# Designing a nanobody against a DUF1273 family protein

The target, a DUF1273 family protein from Eubacteriales: MQTKTCCVTGHRNISDQQLPLVKQQLQEAVQQAIADGYTRFLSGFANGADLIFAAVVADAKAQNPELLLEAAIPYEGRLNSKHADFYPLLQTCDSVYVACEQYVSSCFMKRNRYMVEASQRIIAVYDGRKSGGTFHTIRYAHKLEREIQFIRI

The starting nanobody: EVQLVESGGGLVQAGGSLRLSCAASGFTSRIRIDDWYRQAPGKQRVVVASINSEGYEHYSNSVKGRFTISRDNAKNTVYLQMNSLKPEDTAVYYCAAFAYTGGGNYLLRYWGQGTQVTVSS

Folding the sequences together gives this model.
């Protein structure tokens, strides 16, 4: 039986006005996934939805030691991030997947496809736009018949 | 086989210094992130310092300005220089790493067994 795996996809820019609601809804979605038997959680560690999700899972690990957090990084250079939350959250991870040794434009797509392929449930923080990485990740999840739970922004 | 072995712990008076070492073996790493964690009695294990493959360092606020992480790639050893030690620095100190150990796309986390640091008042 496969480890029940949940990942996040979502926009990098979340307005200050929307941020409390997105945090609350991600907390609720992660708790529901835990209740549904999900134990492995994947974040792309991009700004916005990915880091909020990672923080929610990291907090949940204190009360649920069986949970696993994995970072899915598009290329090695992204491990040199200077974002204030990146290293503190990375240190809560159990593993780090790195899609590409060096940057090529396809690295982001490779990382996103890895996350969807590994997951049975996708939590999508999404405004409805029909372009960009979140849209294409949602389409791929739909193609693979994954369960998608939306947090509309 | 990946191994991380800490040394340099012990008893020291407040205001004193210690230097911890972490000897690493079994990595095939072209990229590695090395960390020092500590666990005080009754507390959770927390990170105190990190260093990445480019030498970028990160410190927790509780140790900034007092602790310095460094790495000697020739000896495959990571150090923690601890100055101006306080009783609240008393803990078991662990080194840890995210690293590749072979082919594939995963950095995995590895831990040492820990070394005790006790700071007396």
């Amino acid at each position: 039986m496969q480890t029940k795996t949940c990942c996040v996809t979502g926009h990098r820019n979340i307005s200050d006005q929307q941020l409390p609601l997105v945090k609350q809804q991600l907390q609720e979605a992660v708790q529901q996934a835990i209740a549904d038997g999900y134990t492995r959680f994947l974040s792309g560690f991009a700004n916005g939805a990915d880091l909020i999700f990672a923080a929610v899972v990291a907090d949940a690990k204190a009360q649920n030691p069986e949970l696993l957090l994995e970072a899915a990084i598009p290329y090695e250079g992204r491990l040199n991030s200077k974002h204030a939350d990146f290293y503190p959250l990375l240190q809560t991870c159990d593993s780090v997947y790195v899609a590409c040794e060096q940057y090529v434009s396809s690295c982001f797509m490779k990382r996103n496809r890895y996350m969807v392929e590994a997951s049975q449930r996708i939590i999508a923080v999404y405004d409805g736009r029909k372009s960009g990485g979140t849209f294409h990740t949602i389409r791929y999840a739909h193609k693979l018949e994954r369960e998608i739970q939306f947090i509309r922004i | 086989e990946v191994q991380l072995v800490e040394s340099g712990g012990g008893l020291v008076q407040a205001g004193g210094s210690l230097r911890l070492s972490c000897a690493a073996s079994g990595f095939t790493s072209r990229i590695r992130i090395d960390d020092w964690y500590r666990q005080a009695p009754g507390k959770q294990r927390v990170v105190v310092a990190s260093i990445n493959s480019e030498g970028y360092e990160h410190y927790s606020n509780s140790v900034k300005g007092r602790f310095t992480i460094s790495r000697d790639n020739a000896k495959n050893t990571v150090y923690l220089q601890m100055n101006s030690l306080k009783p609240e620095d008393t803990a078991v100190y662990y080194c840890a790493a995210f690293a590749y150990t072979g082919g594939g796309n995963y950095l995995l986390r590895y831990w040492g067994q820990g070394t005790q640091v006790t700071v007396s008042s």

The site spanned a target strand, Ser95 to Val98, and neighbouring helices and loops bearing Glu76, Asn80, Tyr87 and Gln91. The binder's third variable loop, CDR3, paired with the strand through backbone hydrogen bonds, while CDR2 lay near target Asn80 and Tyr87. Numbering is sequential along each chain rather than by an antibody scheme, and replaced residues always belong to the binder.

Nothing was measured: all structures and effects on binding were computed. Each round began from the best design so far, the parent sequence.

1. Tryptophan went in place of His58, which grazed target Pro88, and histidine in place of Tyr106, which touched target Tyr97 and hydrogen-bonded to Tyr114. The predicted effect was stronger binding, and both replacements were kept. Trp58 lay against target Tyr87 and Pro88, while His106 retained only the Tyr97 contact. The larger ring at 58 plausibly buried more surface, although neither change was tried alone.

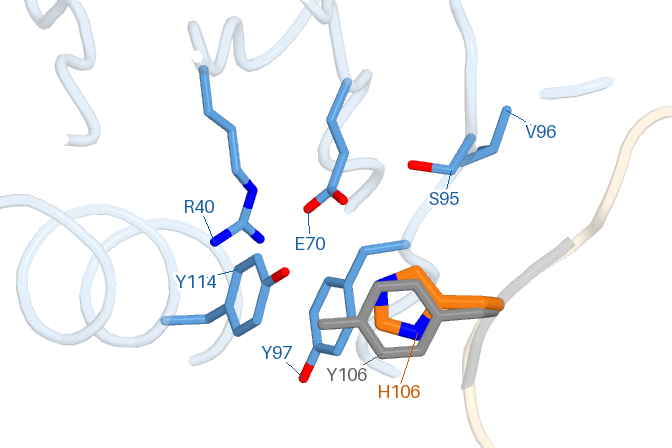
Histidine (orange) in place of Tyr106 (gray), with target residues including Tyr97 and Tyr114 (blue). Dashes in these pictures mark polar contacts in a single prediction; a bond that most other predictions lack is treated as absent in the text.

2. Arginine went in place of Ile33, which touched target Leu79, and tryptophan in place of Asn105, which met target Tyr97 and hydrogen-bonded to Val98. With these introduced, predicted affinity fell sharply. Arg33 bonded to target Leu79 and Tyr87 and Trp105 reached Ala99, but binder Tyr37 and Asn52 lost hydrogen bonds. Either bulky newcomer may have disturbed the fit.

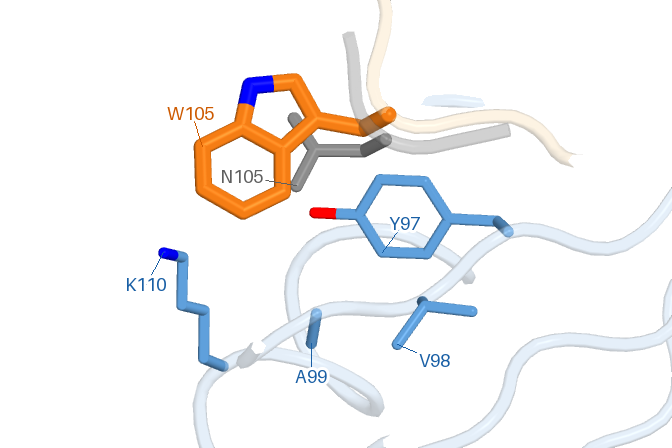
Tryptophan in place of Asn105, with target Tyr97, Val98 and Ala99.

3. Threonines went in place of Asn52, which contacted target Asn80 and Tyr87, and Ser53, which brushed Asn80. Tryptophan went in place of Phe98, which covered target Leu90, Cys93, Ser95 and Val96. The combination boosted predicted affinity and became the parent sequence. Thr52 hydrogen-bonded to target Asn80, Thr53 had no lasting partner, and Trp98 covered the same patch except Leu90. Binder Arg32 also gained a salt bridge to target Glu76. The new polar contacts or the broader ring could have been responsible.

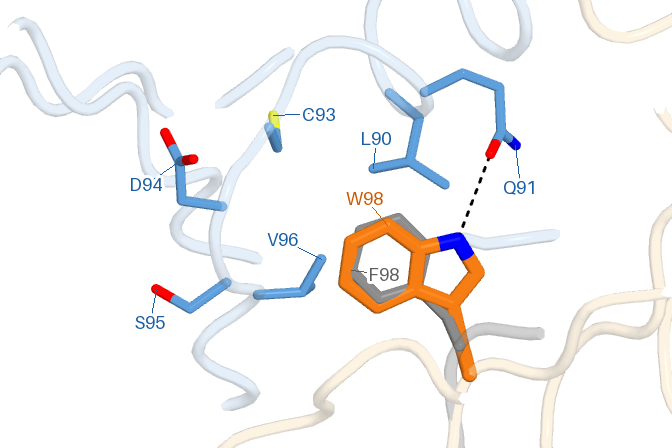
Tryptophan in place of Phe98, with target Leu90, Cys93, Ser95 and Val96.

4. Valine went in place of Tyr56, which lay on target Asn80, Ser81 and Tyr87, and glycine in place of Asn105, beside target Tyr97 and Val98. Modelled affinity roughly matched that of the parent sequence, which was retained. Val56 touched only target Asn80, while Gly105 preserved the backbone pairing with Val98, suggesting that neither original side chain was essential.

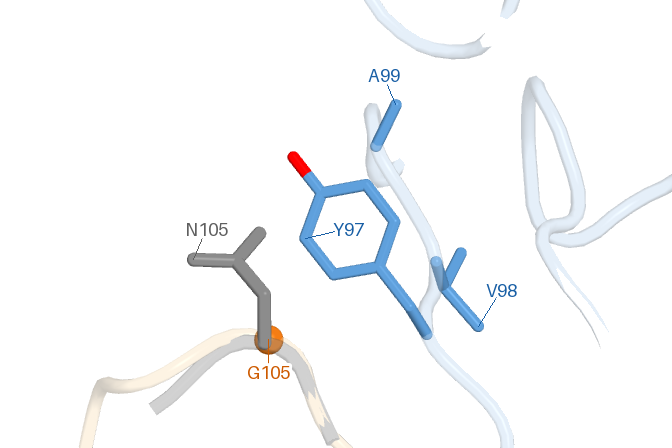
Glycine in place of Asn105, with target Tyr97, Val98 and Ala99.

5. This round put serine in place of Arg30, salt-bridged to target Glu76 and Glu101; valine in place of Tyr56, on the target's Asn80 loop; and lysine in place of Arg109, bonded to the target backbone at Gln91 and Cys93. Binding was expected to be about the same, and nothing was carried forward. The salt bridges vanished, Val56 met only target Asn80, and Lys109 merely skimmed Gln91, so the lost contacts appeared dispensable.

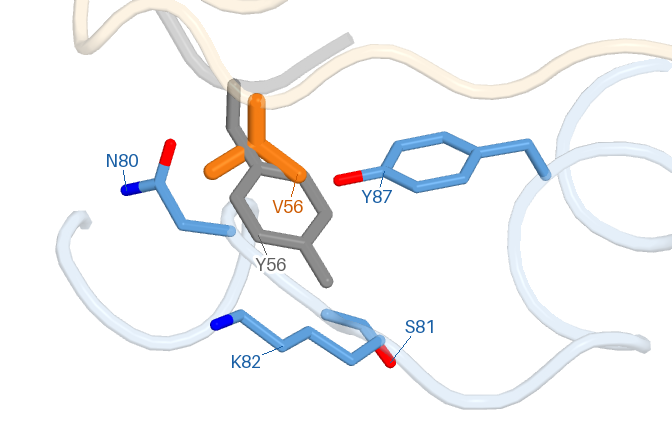
Valine in place of Tyr56, with target Asn80, Ser81 and Tyr87.

6. Leucine went in place of His106, which now contacted target Tyr97 and Tyr114, and phenylalanine in place of Leu107, seated on target Val96 and Val98. With this pair, computed affinity fell steeply. Leu106 lost target Tyr114, and although Phe107 reached Leu79, binder Tyr100 lost its packing. The new ring may have crowded that neighbour.

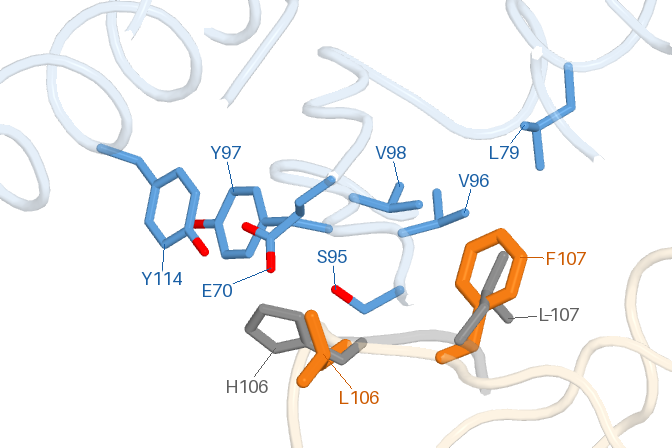
Phenylalanine in place of Leu107 and leucine in place of His106, with target Val96, Tyr97, Val98 and Tyr114.

7. Histidine went in place of Asp35, which now had no stable target contact, and arginine in place of Tyr56, on the target's Asn80 loop. The replacements compromised predicted affinity. His35 found no partner, and Arg56 sat near target Lys82, where repulsion between positive charges may have contributed.

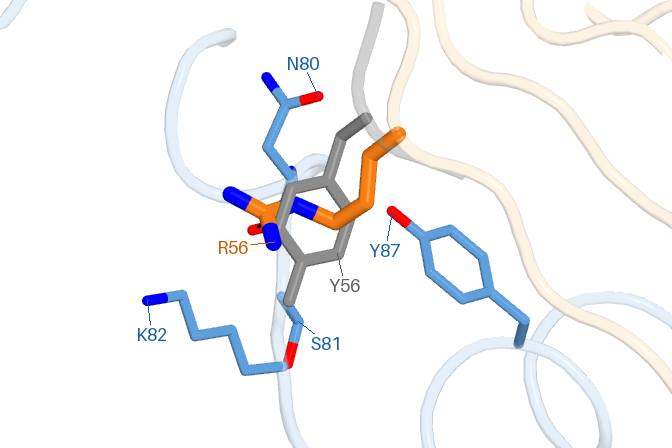
Arginine in place of Tyr56, with target Asn80 and Lys82.

8. Arginine went in place of the unengaged Asp35, and serine in place of Thr52, which contacted target Asn80 and Tyr87. Predicted affinity decreased greatly relative to the parent sequence. The complex could not be modelled reliably, so contacts offered no explanation, though the charge reversal at 35 was the more drastic change.

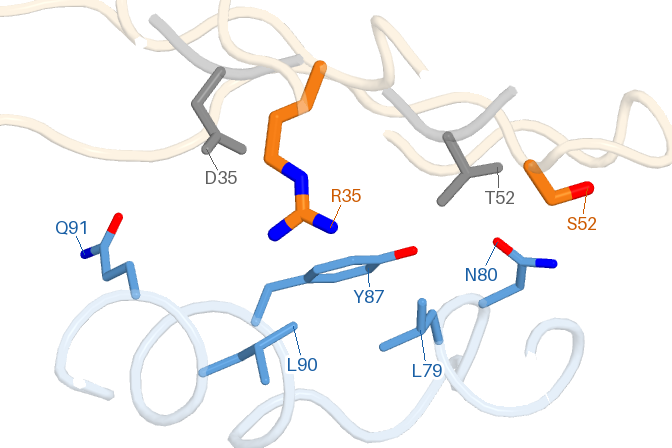
Serine in place of Thr52 and arginine in place of Asp35, with target Asn80, Tyr87 and Gln91.

9. Asparagine went in place of Trp98, which covered target Cys93, Ser95 and Val96, and phenylalanine in place of Leu107, on target Val96 and Val98. The expected effect was much weaker binding. No dependable bound arrangement emerged, perhaps because both hydrophobic supports on the strand had been altered.

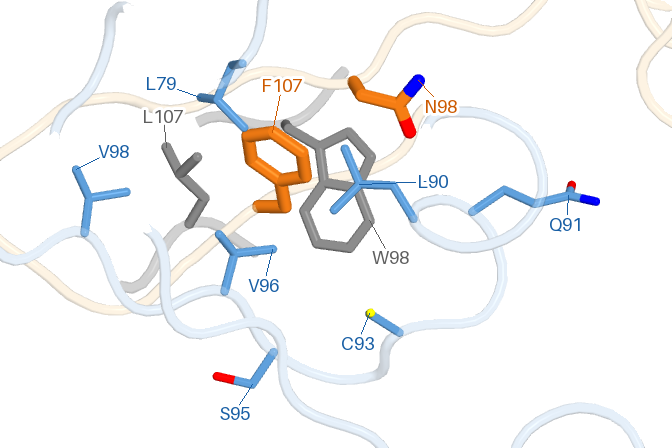
Phenylalanine in place of Leu107 and asparagine in place of Trp98, with target Cys93, Val96 and Val98.

10. Lysine went in place of the unengaged Asp35, threonine in place of Trp98, on the target's Cys93 patch, and valine in place of Tyr100, which contacted target Glu76 and Val98. With these introduced, predicted affinity dropped sharply. The binder's placement became uncertain; losing the ring at 98 and adding positive charge at 35 were both plausible causes.

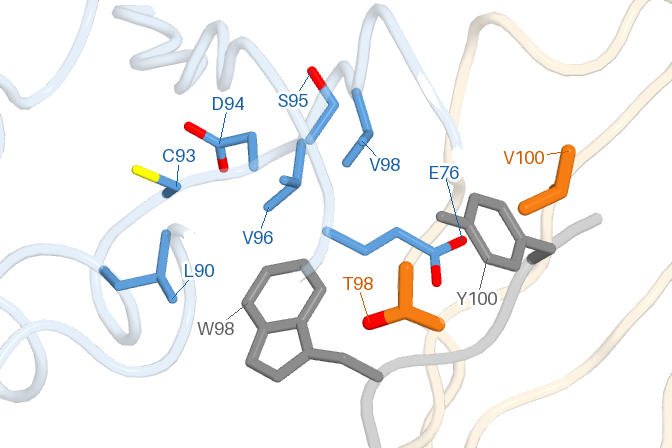
Threonine in place of Trp98 and valine in place of Tyr100, with target Glu76, Cys93 and Val96.

11. Glutamine went in place of Glu54, hydrogen-bonded to target Asn80, and leucine in place of Trp98, on target Cys93, Ser95 and Val96. The pair reduced modelled affinity. Gln54 kept its bond, but Leu98 touched only target Leu90 and Val96, and binder Arg32 lost its salt bridge. Position 98 seemed to need breadth as well as hydrophobicity.

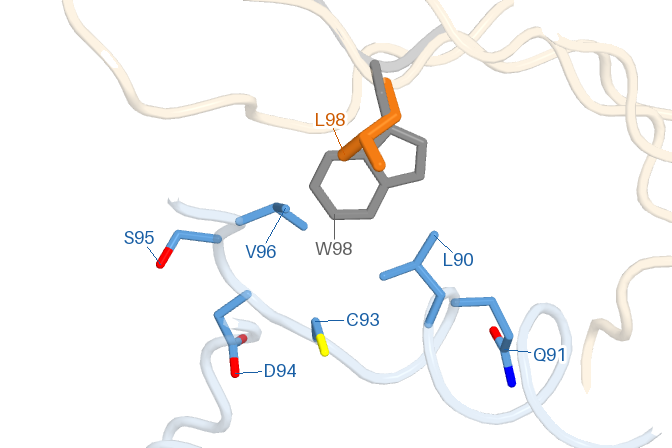
Leucine in place of Trp98, with target Leu90, Cys93 and Val96.

12. Serines went in place of the unengaged Asp35 and of Tyr100, which met target Glu76 and Val98, with histidine in place of Tyr56, on the target's Asn80 loop. Predicted affinity stayed near that of the parent sequence, which was kept. Neither serine engaged the target, while His56 preserved a hydrogen bond to the backbone of target Ser81. Binder Tyr100 apparently mattered less than its contacts implied.

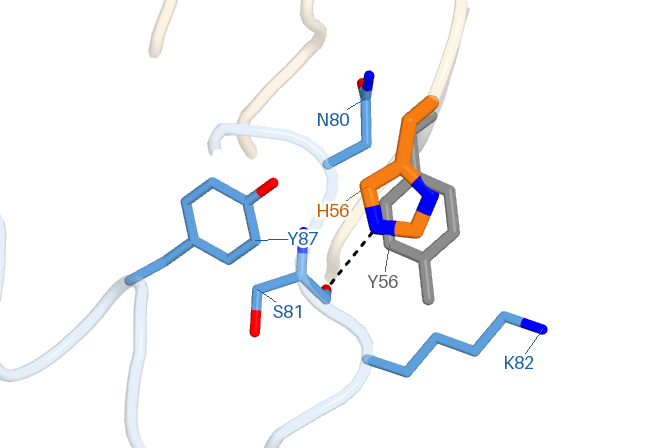
Histidine in place of Tyr56, with target Asn80, Ser81 and Tyr87.

13. This round put phenylalanine in place of Tyr56, on the target's Asn80 loop; alanine in place of Leu107, on target Val96 and Val98; and glycine in place of Arg109, bonded to target Gln91 and Cys93. Binding was expected to be far weaker. No trustworthy complex resulted, possibly because shortening two CDR3 side chains left the strand pairing unsupported.

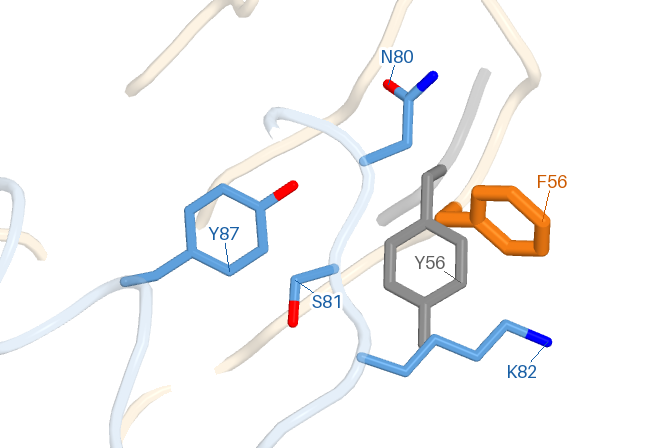
Phenylalanine in place of Tyr56, with target Asn80, Ser81 and Tyr87.

14. Threonine went in place of Ile33, which only brushed target Leu79 and Leu90, and phenylalanine in place of Leu107, on target Val96 and Val98. With both present, computed affinity fell heavily. Thr33 made no lasting contact, Phe107 kept its backbone bond but stopped packing against target Val96, and binder Tyr100 lost target Val98. Phenylalanine at 107 had again accompanied a large loss, suggesting a poor fit.

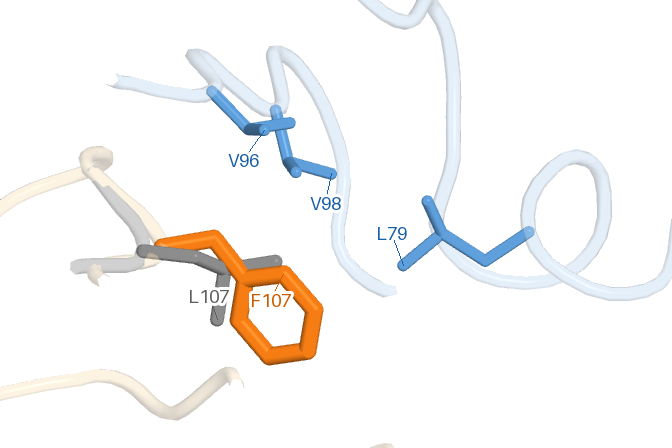
Phenylalanine in place of Leu107, with target Leu79, Val96 and Val98.

15. Phenylalanine went in place of Tyr56, bonded to target Ser81; asparagine in place of Tyr100, bonded to target Glu76; and isoleucine in place of Leu107, on target Val96 and Val98. The replacements compromised predicted affinity. Both hydrogen bonds disappeared, and Ile107 no longer reached target Val98. Since positions 56 and 100 had tolerated other changes, the altered branching at 107 was the likeliest cause.

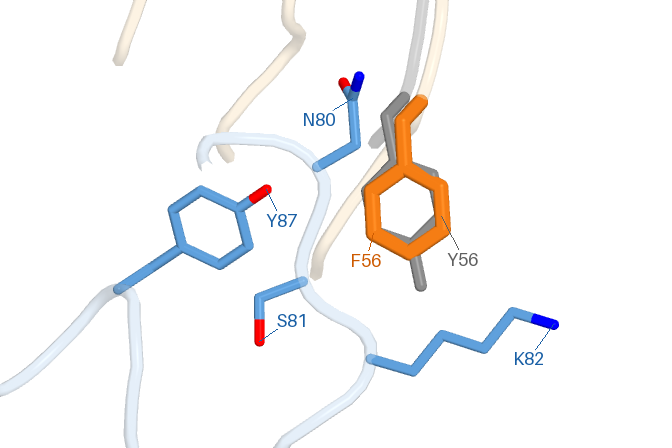
Phenylalanine in place of Tyr56, with target Asn80, Ser81, Lys82 and Tyr87.

16. Serine went in place of the unengaged Asp35; tyrosine in place of Thr52, on target Asn80 and Tyr87; and methionine in place of Leu108, on target Ser95. Modelled affinity decreased relative to the parent sequence. Tyr52 hydrogen-bonded to the backbone of target Glu76 instead of to Asn80, and Met108 made only glancing contact. Excess bulk at 52 or looser packing at 108 could have explained the loss.

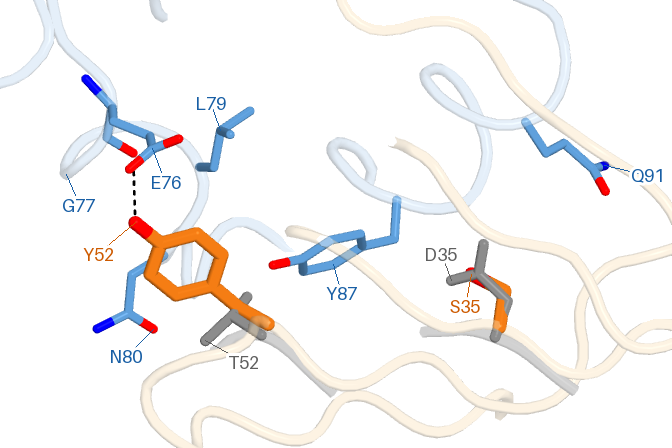
Tyrosine in place of Thr52 and serine in place of Asp35, with target Glu76, Asn80 and Tyr87.

17. Threonine went in place of Asp34 and proline in place of Gly102, neither of which consistently touched the target. The computed effect was stronger binding, and both were kept. The new residues made no lasting contact either, so the interface did not explain the gain. Proline may have stiffened CDR3, or threonine may have suited the fold better.

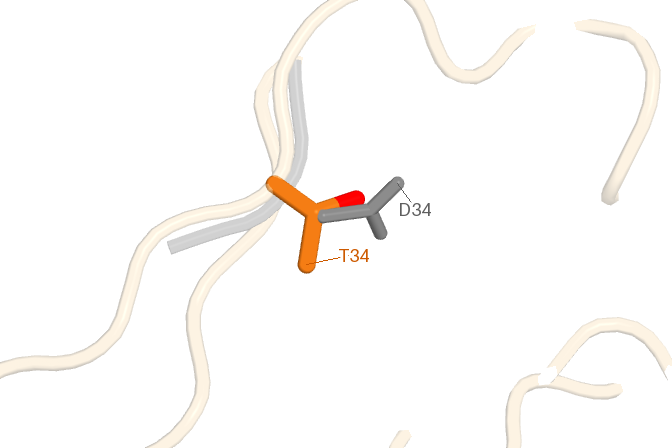
Threonine in place of Asp34, with no target residue near enough to draw.

The best design combined the replacements from rounds 1, 3 and 17 and was predicted to bind far better than the starting nanobody, through a confidently modelled interface.

Its sequence was: EVQLVESGGGLVQAGGSLRLSCAASGFTSRIRITDWYRQAPGKQRVVVASITTEGYEWYSNSVKGRFTISRDNAKNTVYLQMNSLKPEDTAVYYCAAWAYTPGGNHLLRYWGQGTQVTVSS

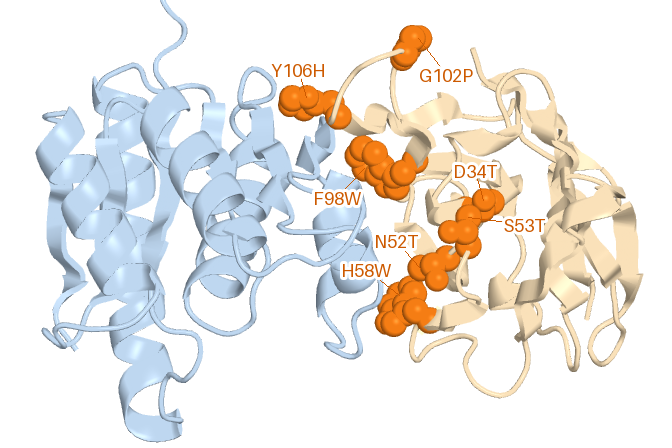
The whole final complex, with the target pale blue, the binder pale orange and side chains differing from the start as orange spheres.

The predictions favored a binder whose backbone at 105 and 107 paired with target Val98 and Val96, supported by a broad aromatic residue at 98 and leucine at 107. In CDR2 they favored a compact hydrogen-bonding residue at 52, facing target Asn80, and tryptophan at 58, against target Tyr87 and Pro88. Binder Thr34 and Pro102 appeared to help indirectly as a pair, while positions 30, 56, 100, 105 and 109 each tolerated a smaller side chain.

The predictions argued against phenylalanine, isoleucine or alanine at binder position 107, smaller nonaromatic residues at 98, tyrosine at 52, and positive charge at 33, 35 or 56. Because every round changed several residues together, each of these preferences remained an inference.